Side-chain changes in a minibinder against a glyoxalase-family protein

The target was a Nevskiaceae protein of the glyoxalase/bleomycin resistance protein/dioxygenase superfamily.

Target sequence: MGADTSGPIRQLAYVVDDLDASIDRWVRLHGVGPWTVFRNAAMRGSCRGEPTEVRMHVALSYRDELQIELIQSLSRTPSPYQHADGRPRRGMHHIAWHSTDLDRDIADAKRRGLAPVFEAGNGVVRVADFEAPDESGPLYELIEAVPAVLDGFADGCRQCADWDGITAIAADFDLGKPASP

Starting binder, 94 residues: SYNYYYDKLSDKDKKIVKKVVKKVKKKAKKKGLTSLLPLLIDIVASTYKAIKKAEKRSISFFKAITRALFDDYVKDDKEFDELIDLIIEEVKKE

Computed backbone of the complex, before any changes:
């Protein structure tokens, strides 16, 4: 019994070239909104064994209990947002589950033969991404289910349930940081 | 760059943030929450802006936004958490 990946899929994520254009498409074509935007987000960790910091614009919205994530990559450091040969990934990037014990679930995924690609955090959220061997598919992500993650998910689901059907962006946060001392 | 978030505020918001900083600084010193005081004006500015953009969000949301901005400077998780609680409390009074 796979305890952690036996729960519902919680997120679908797409890598996009233009975050705002993609938000407009999701509102117009799929009726998903409103969106919460985090510009200039950063995650630090490792990608395929290399230390890295990745930067991106992120947008989140929800259909029922499923989070939709749009990612516009901003950095050229090692990242899960490109193929191993450096070509950018486009489109469906990963599916994700929440994890109540991320370190154990990472160890379990490796034991089952999933190949680690990316492990990173930002002081609030920790994630780990894996490839399935012998498949041309998405990455598989574990998101540590800390209170901030769970509260944010619940808030977002309520916001989408209350949506006016018109407002595309409910909030737009700039996470750009000052240069390190 | 200190004052990075503060300098982006309108004159009206700068006045409010300075008021909050004064009150929070006094309370923080009393409680020994001093390691982040050199950044306090920017922490308050960013927290104030986040709250005004999304007033109906949970307190944990505002803490998460602020933590994401200042994670590089946090040495003590408990101290940061207590300081942010003071800041949110004072901002919501405005």
């Amino acid at each position: 019994m796979g305890a952690d990946t036996s729960g519902p899929i919680r997120q679908l994520a797409y890598v996009v070239d233009d975050l705002d254009a993609s938000i407009d498409r999701w509102v117009r074509l799929h009726g998903v909104g409103p969106w919460t935007v985090f510009r200039n987000a950063a995650m630090r960790g490792s990608c395929r064994g290399e230390p890295t910091e990745v930067r991106m614009h992120v947008a989140l919205s929800y259909r029922d209990e499923l989070q939709i994530e749009l990612i516009q990559s901003l950095s050229r450091t090692p990242s899960p947002y490109q193929h191993a040969d450096g070509r950018p990934r486009r489109g469906m990037h990963h599916i994700a589950w929440h994890s109540t014990d991320l370190d154990r679930d990472i160890a379990d995924a490796k034991r089952r033969g999933l190949a680690p690609v990316f492990e990173a955090g930002n002081g609030v959220v920790r994630v780990a991404d894996f490839e399935a061997p012998d498949e041309s598919g998405p990455l598989y992500e574990l998101i540590e289910a800390v209170p901030a993650v769970l509260d944010g998910f619940a808030d977002g689901c309520r916001q989408c349930a209350d949506w006016d059907g018109i407002t595309a962006i409910a909030a737009d946060f700039d996470l750009g940081k000052p240069a390190s001392p | 760059s200190y004052n990075y978030y503060y300098d982006k505020l309108s004159d009206k918001d700068k006045k409010i943030v300075k008021k909050v900083v004064k009150k929070v600084k006094k309370k923080a010193k009393k409680k020994g929450l001093t390691s982040l005081l050199p950044l306090l004006i920017d922490i308050v500015a960013s927290t104030y802006k986040a709250i005004k953009k999304a007033e109906k969000r949970s307190i944990s949301f505002f803490k998460a936004i602020t933590r994401a901005l200042f994670d590089d400077y946090v040495k003590d998780d408990k101290e940061f958490d207590e300081l942010i609680d003071l800041i949110i409390e004072e901002v919501k009074k405005e």

The target's site combined a hydrophobic patch (F38, V124, F173, L175) with an acidic helix face (D151, D155), R44 and a loop around P178. All structures and outcomes here were computed, with a model's prediction standing in for any assay. Each variant was compared with the parent sequence, the best design up to then.

1. The first change was R57V. This binder loop arginine hydrogen-bonded to the target's T36 and Q159 and lay against D155. The short version: likely no change in binding, so the parent stayed. Valine only grazed D155 and Q159, but the binder shifted and its N-terminus found new contacts at the target's G176 and K177, perhaps compensating.

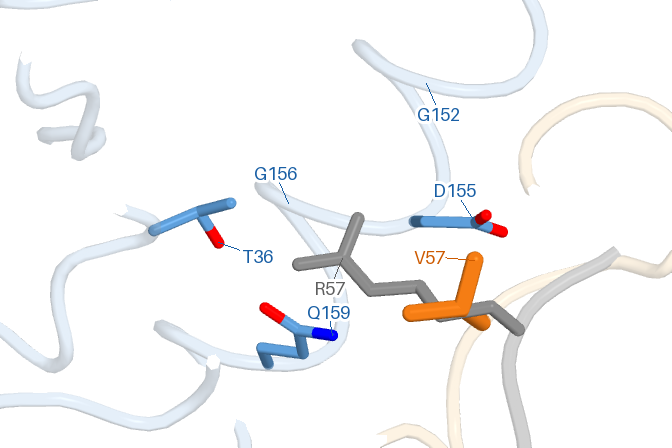
R57V near the target's T36, D155 and Q159, with the old side chain gray, the new one orange and target residues blue. Throughout, dashed lines are the polar contacts of just the one model drawn; the discussion ignores those that don't recur across predictions.

2. Next came K8R with S58D, both in binder loops. K8 had no lasting target contact, while S58 hydrogen-bonded to the target's D155 through both backbone and side chain. The pair seemed strongly unfavorable to predicted binding and was dropped. No reliable complex emerged. Aspartate beside D155 plausibly brought repulsion, though the two changes were not separated.

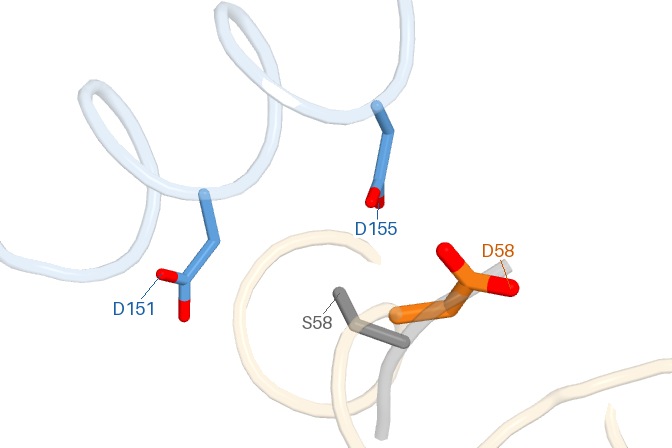
S58D, overlaid on the parent's pose, with the target's D151 and D155.

3. Y5L replaced a binder loop tyrosine that rested on the target's P178 and hydrogen-bonded to the backbone of G176. Here, predicted binding got much worse, and the parent stood. The model could not place the binder with confidence. Leucine lacks the flat ring that often suits proline, which may have mattered.

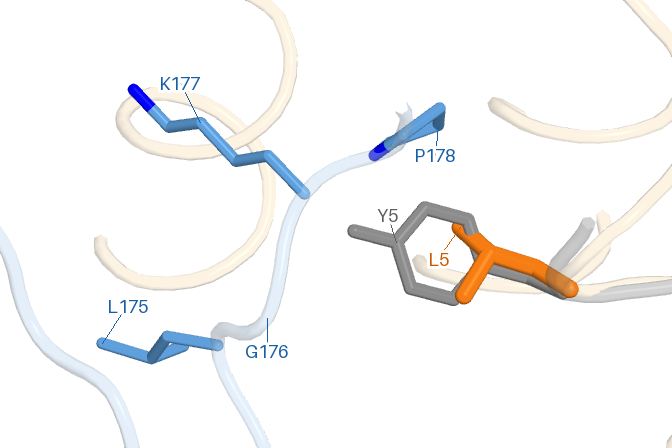
Y5L, overlaid on the parent's pose, with the target's G176 and P178.

4. S58R returned to the binder serine bonded to the target's D155. It would seem that this left predicted affinity far lower, and it was discarded. There was no dependable pose to inspect. With both charges having fared badly here, the position probably favored a small, neutral hydrogen-bonding group.

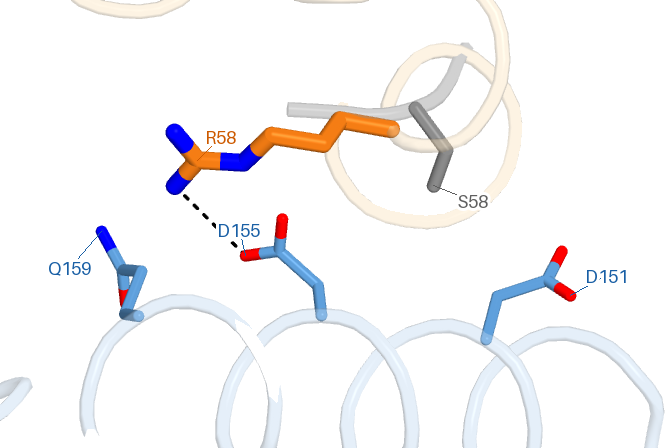
S58R with the target's D151, D155 and Q159.

5. F61M and D71E came together in the binder's third helix. F61 sat against the target's F38 and F173, while D71 only brushed R44, N122 and G123. Introduced into the parent, they produced a large loss in predicted binding and were left behind. The docking became uncertain. Trading an aromatic ring for flexible methionine was the likelier cause, though it was not tested alone.

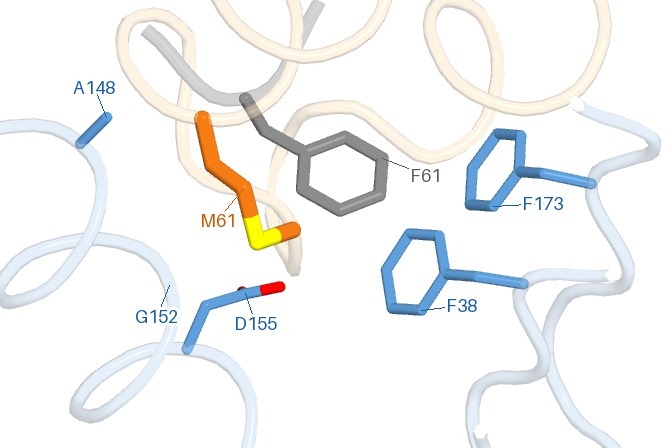
F61M with the target's F38 and F173.

6. R67N shortened a third-helix arginine that lay along the target's G123 and V124. The short version: likely much worse binding, so R67 stayed. No convincing pose was found. Asparagine may have been too short to cover that loop, and it also tends to suit helices less well.

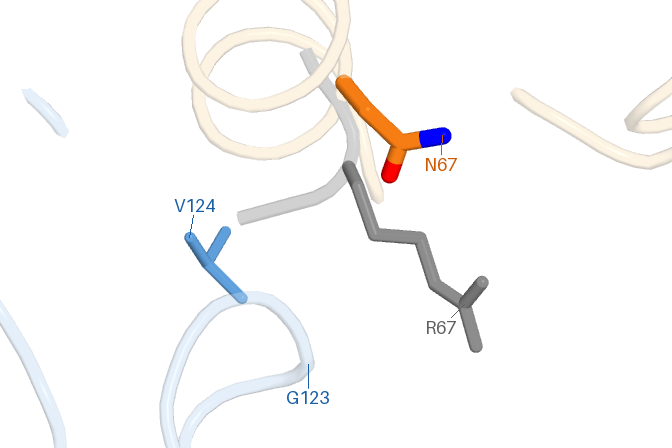
R67N with the target's G123 and V124.

7. This variant combined I43V and L69K. The binder's I43, in helix two, made no regular target contact, and L69, in helix three, leaned on the target's L175. The pair seemed inconsequential for predicted binding and was not kept. K69 still touched L175, presumably through its hydrocarbon stem. The binder's Y2 and Y4 gained contacts, while S58 lost its backbone hydrogen bond.

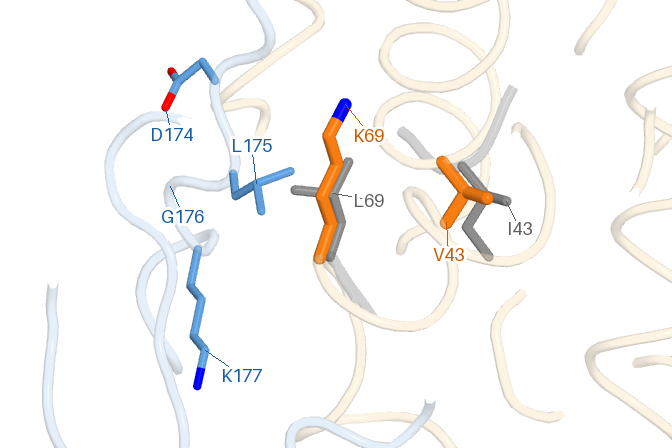
L69K and I43V, with the target's D174 through K177.

8. K29E was paired with A68L. The binder's K29, in helix one, had no steady partner on the target, and A68, in helix three, barely reached the target's N122 and K177. Now, with these two, predicted binding got better, and the variant became the parent. L68 nestled against the target's N122, V124 and L175, while the binder's I65 let go of L175. E29 remained unengaged. Leucine probably filled spare hydrophobic space, though neither change was isolated.

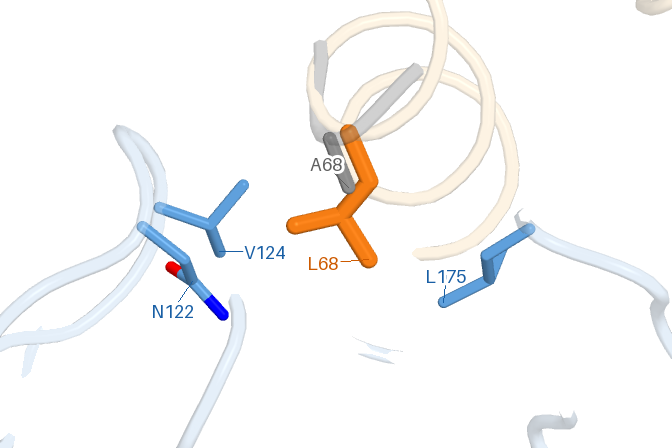
A68L with the target's N122, V124 and L175.

9. Y4V and Y5L replaced both binder tyrosines on the target's P178, including the one bonded to G176. It would seem that they left predicted affinity lower, so the parent held. V4 made no lasting contact and L5 only skimmed P178. A new salt bridge from the binder's D71 to the target's R44 apparently could not make up for the rings.

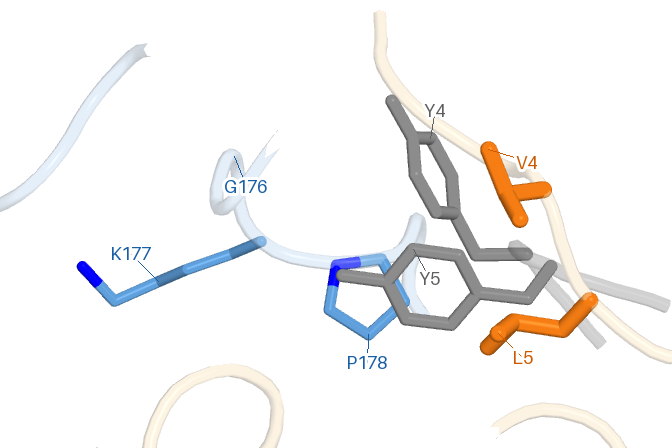
Y4V and Y5L with the target's G176, K177 and P178.

10. F61Y and I65V altered two third-helix residues that both touched the target's F38 and F173. Introduced into the parent, they produced a loss in predicted binding and were set aside. Both kept F173 but lost F38, and the binder's K53 and R57 each gave up a hydrogen bond, despite new contacts from D71 and Y73. An added hydroxyl, a shorter side chain or both may have spoiled the fit.

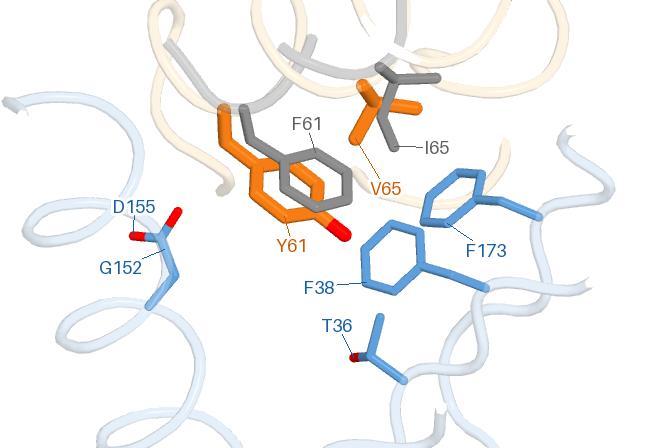
F61Y and I65V with the target's T36, F38 and F173.

11. S60M and A64Y enlarged two residues of the binder's third helix. S60 hydrogen-bonded to the target's D151, and A64 sat on V124. The short version: likely far worse binding, and neither change was retained. The model settled on no trustworthy arrangement. Methionine could not replace serine's hydroxyl, and tyrosine may have crowded the surface; either could have been responsible.

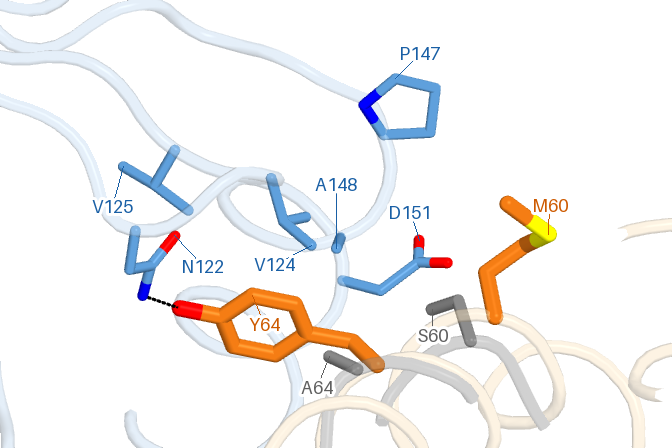
S60M and A64Y with the target's V124, A148 and D151.

12. K53Y replaced a second-helix lysine that hydrogen-bonded to the backbone of the target's D172 and lay across F173. It seemed unfavorable to predicted binding, so lysine remained. Y53 hardly touched the target's A170. The binder moved, gaining contacts at the target's F173 and D174, while its R57 lost T36, D155 and Q159. Lysine may have helped set the pose, although variant 1 had lost the same K53 contacts without penalty.

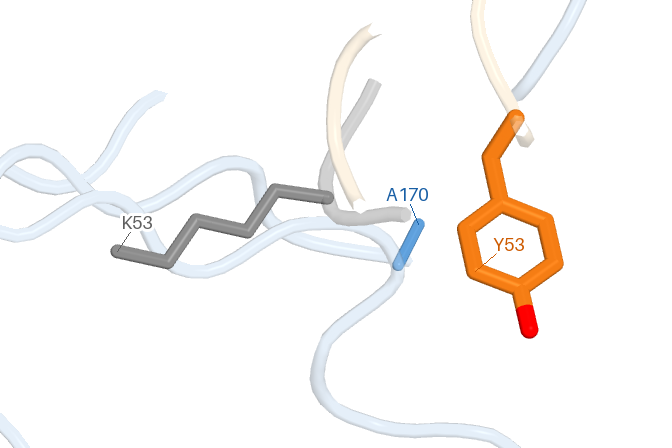
K53Y and the target's A170, with the old binder overlaid on the new pose.

13. T66E changed a third-helix residue with no steady target contact. When it came to this change, predicted binding got better, and it joined the parent sequence. E66 did not engage the target either, so contacts did not explain the gain. Glutamate's greater liking for helices was one possibility.

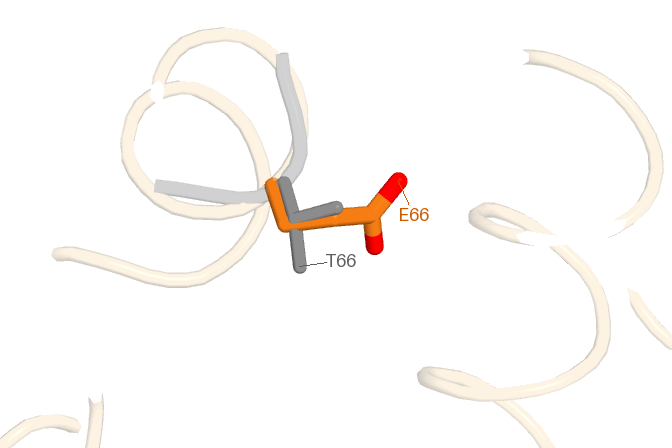
T66E, with no target residue near enough to draw.

14. K49L accompanied A64I. The binder's K49, in helix two, made no consistent target contact, while A64 rested on the target's V124. It would seem that the pair left predicted affinity higher, and both were carried forward. I64 stayed on V124, and L49 remained unengaged. The binder's R57, S58 and F61 gained packing on the target's Q159, D155 and T36, respectively, although F61 lost F38 and Y5 lost its bond to G176. Isoleucine may have fitted more snugly, but the credit could not be divided.

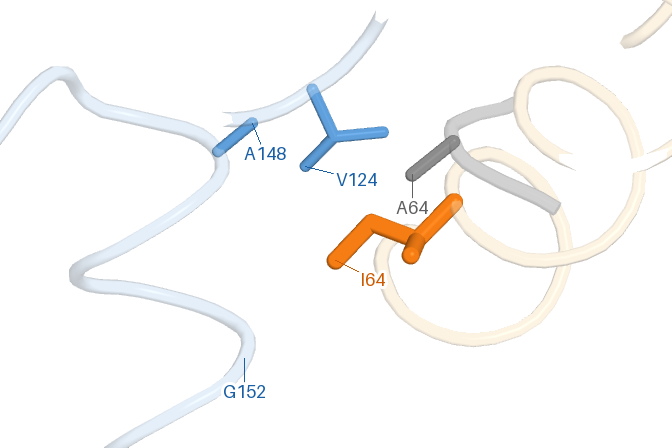
A64I with the target's V124, A148 and G152.

15. D71Y replaced a third-helix aspartate that only grazed the target's N122 and G123. Introduced into the parent, it produced no net change in predicted binding and was not adopted. Y71 hydrogen-bonded to the target's R44 and lay against R44, N122 and G123. Extra contacts at this edge evidently added little.

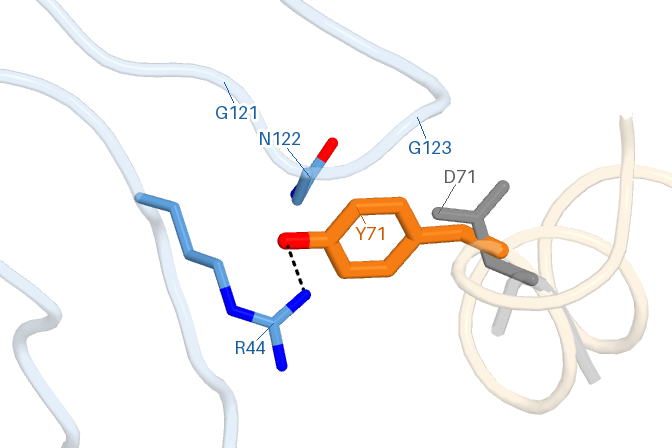
D71Y with the target's R44, N122 and G123.

The best design was variant 14, carrying K29E, K49L, A64I, T66E and A68L. Its interface was confidently modelled, and its predicted binding was far better than at the start.

Final sequence: SYNYYYDKLSDKDKKIVKKVVKKVKKKAEKKGLTSLLPLLIDIVASTYLAIKKAEKRSISFFKIIERLLFDDYVKDDKEFDELIDLIIEEVKKE

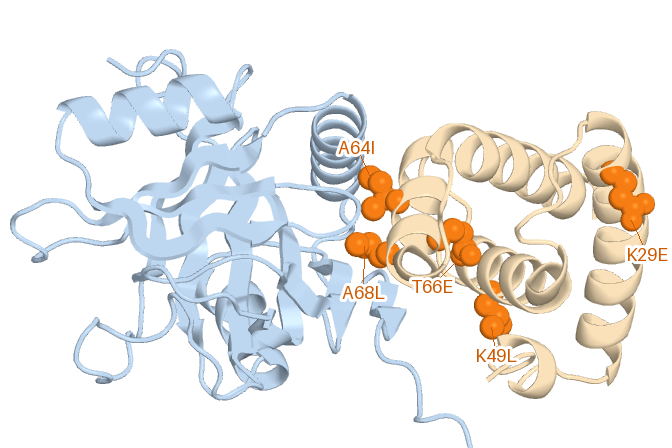
The final complex, with the target pale blue, the binder pale orange and side chains differing from the start as orange spheres.

So what did this target want? The predictions favored a hydrophobic third helix, with the binder's F61, I64, I65 and L68 covering the target's F38, V124, F173 and L175. They favored small, neutral serines at binder positions 58 and 60 facing the target's D155 and D151, long side chains at K53 and R67, tyrosines at 4 and 5, and glutamate at 66. The binder's D72 retained a salt bridge to the target's R44, but was never varied. Binder positions 57, 69 and 71 looked more forgiving.

The predictions argued against charge at binder position 58, leucine at 5, tyrosine at 53 and asparagine at 67. On the weaker evidence of paired changes, they also discouraged replacing F61, shrinking I65, or combining methionine at 60 with tyrosine at 64.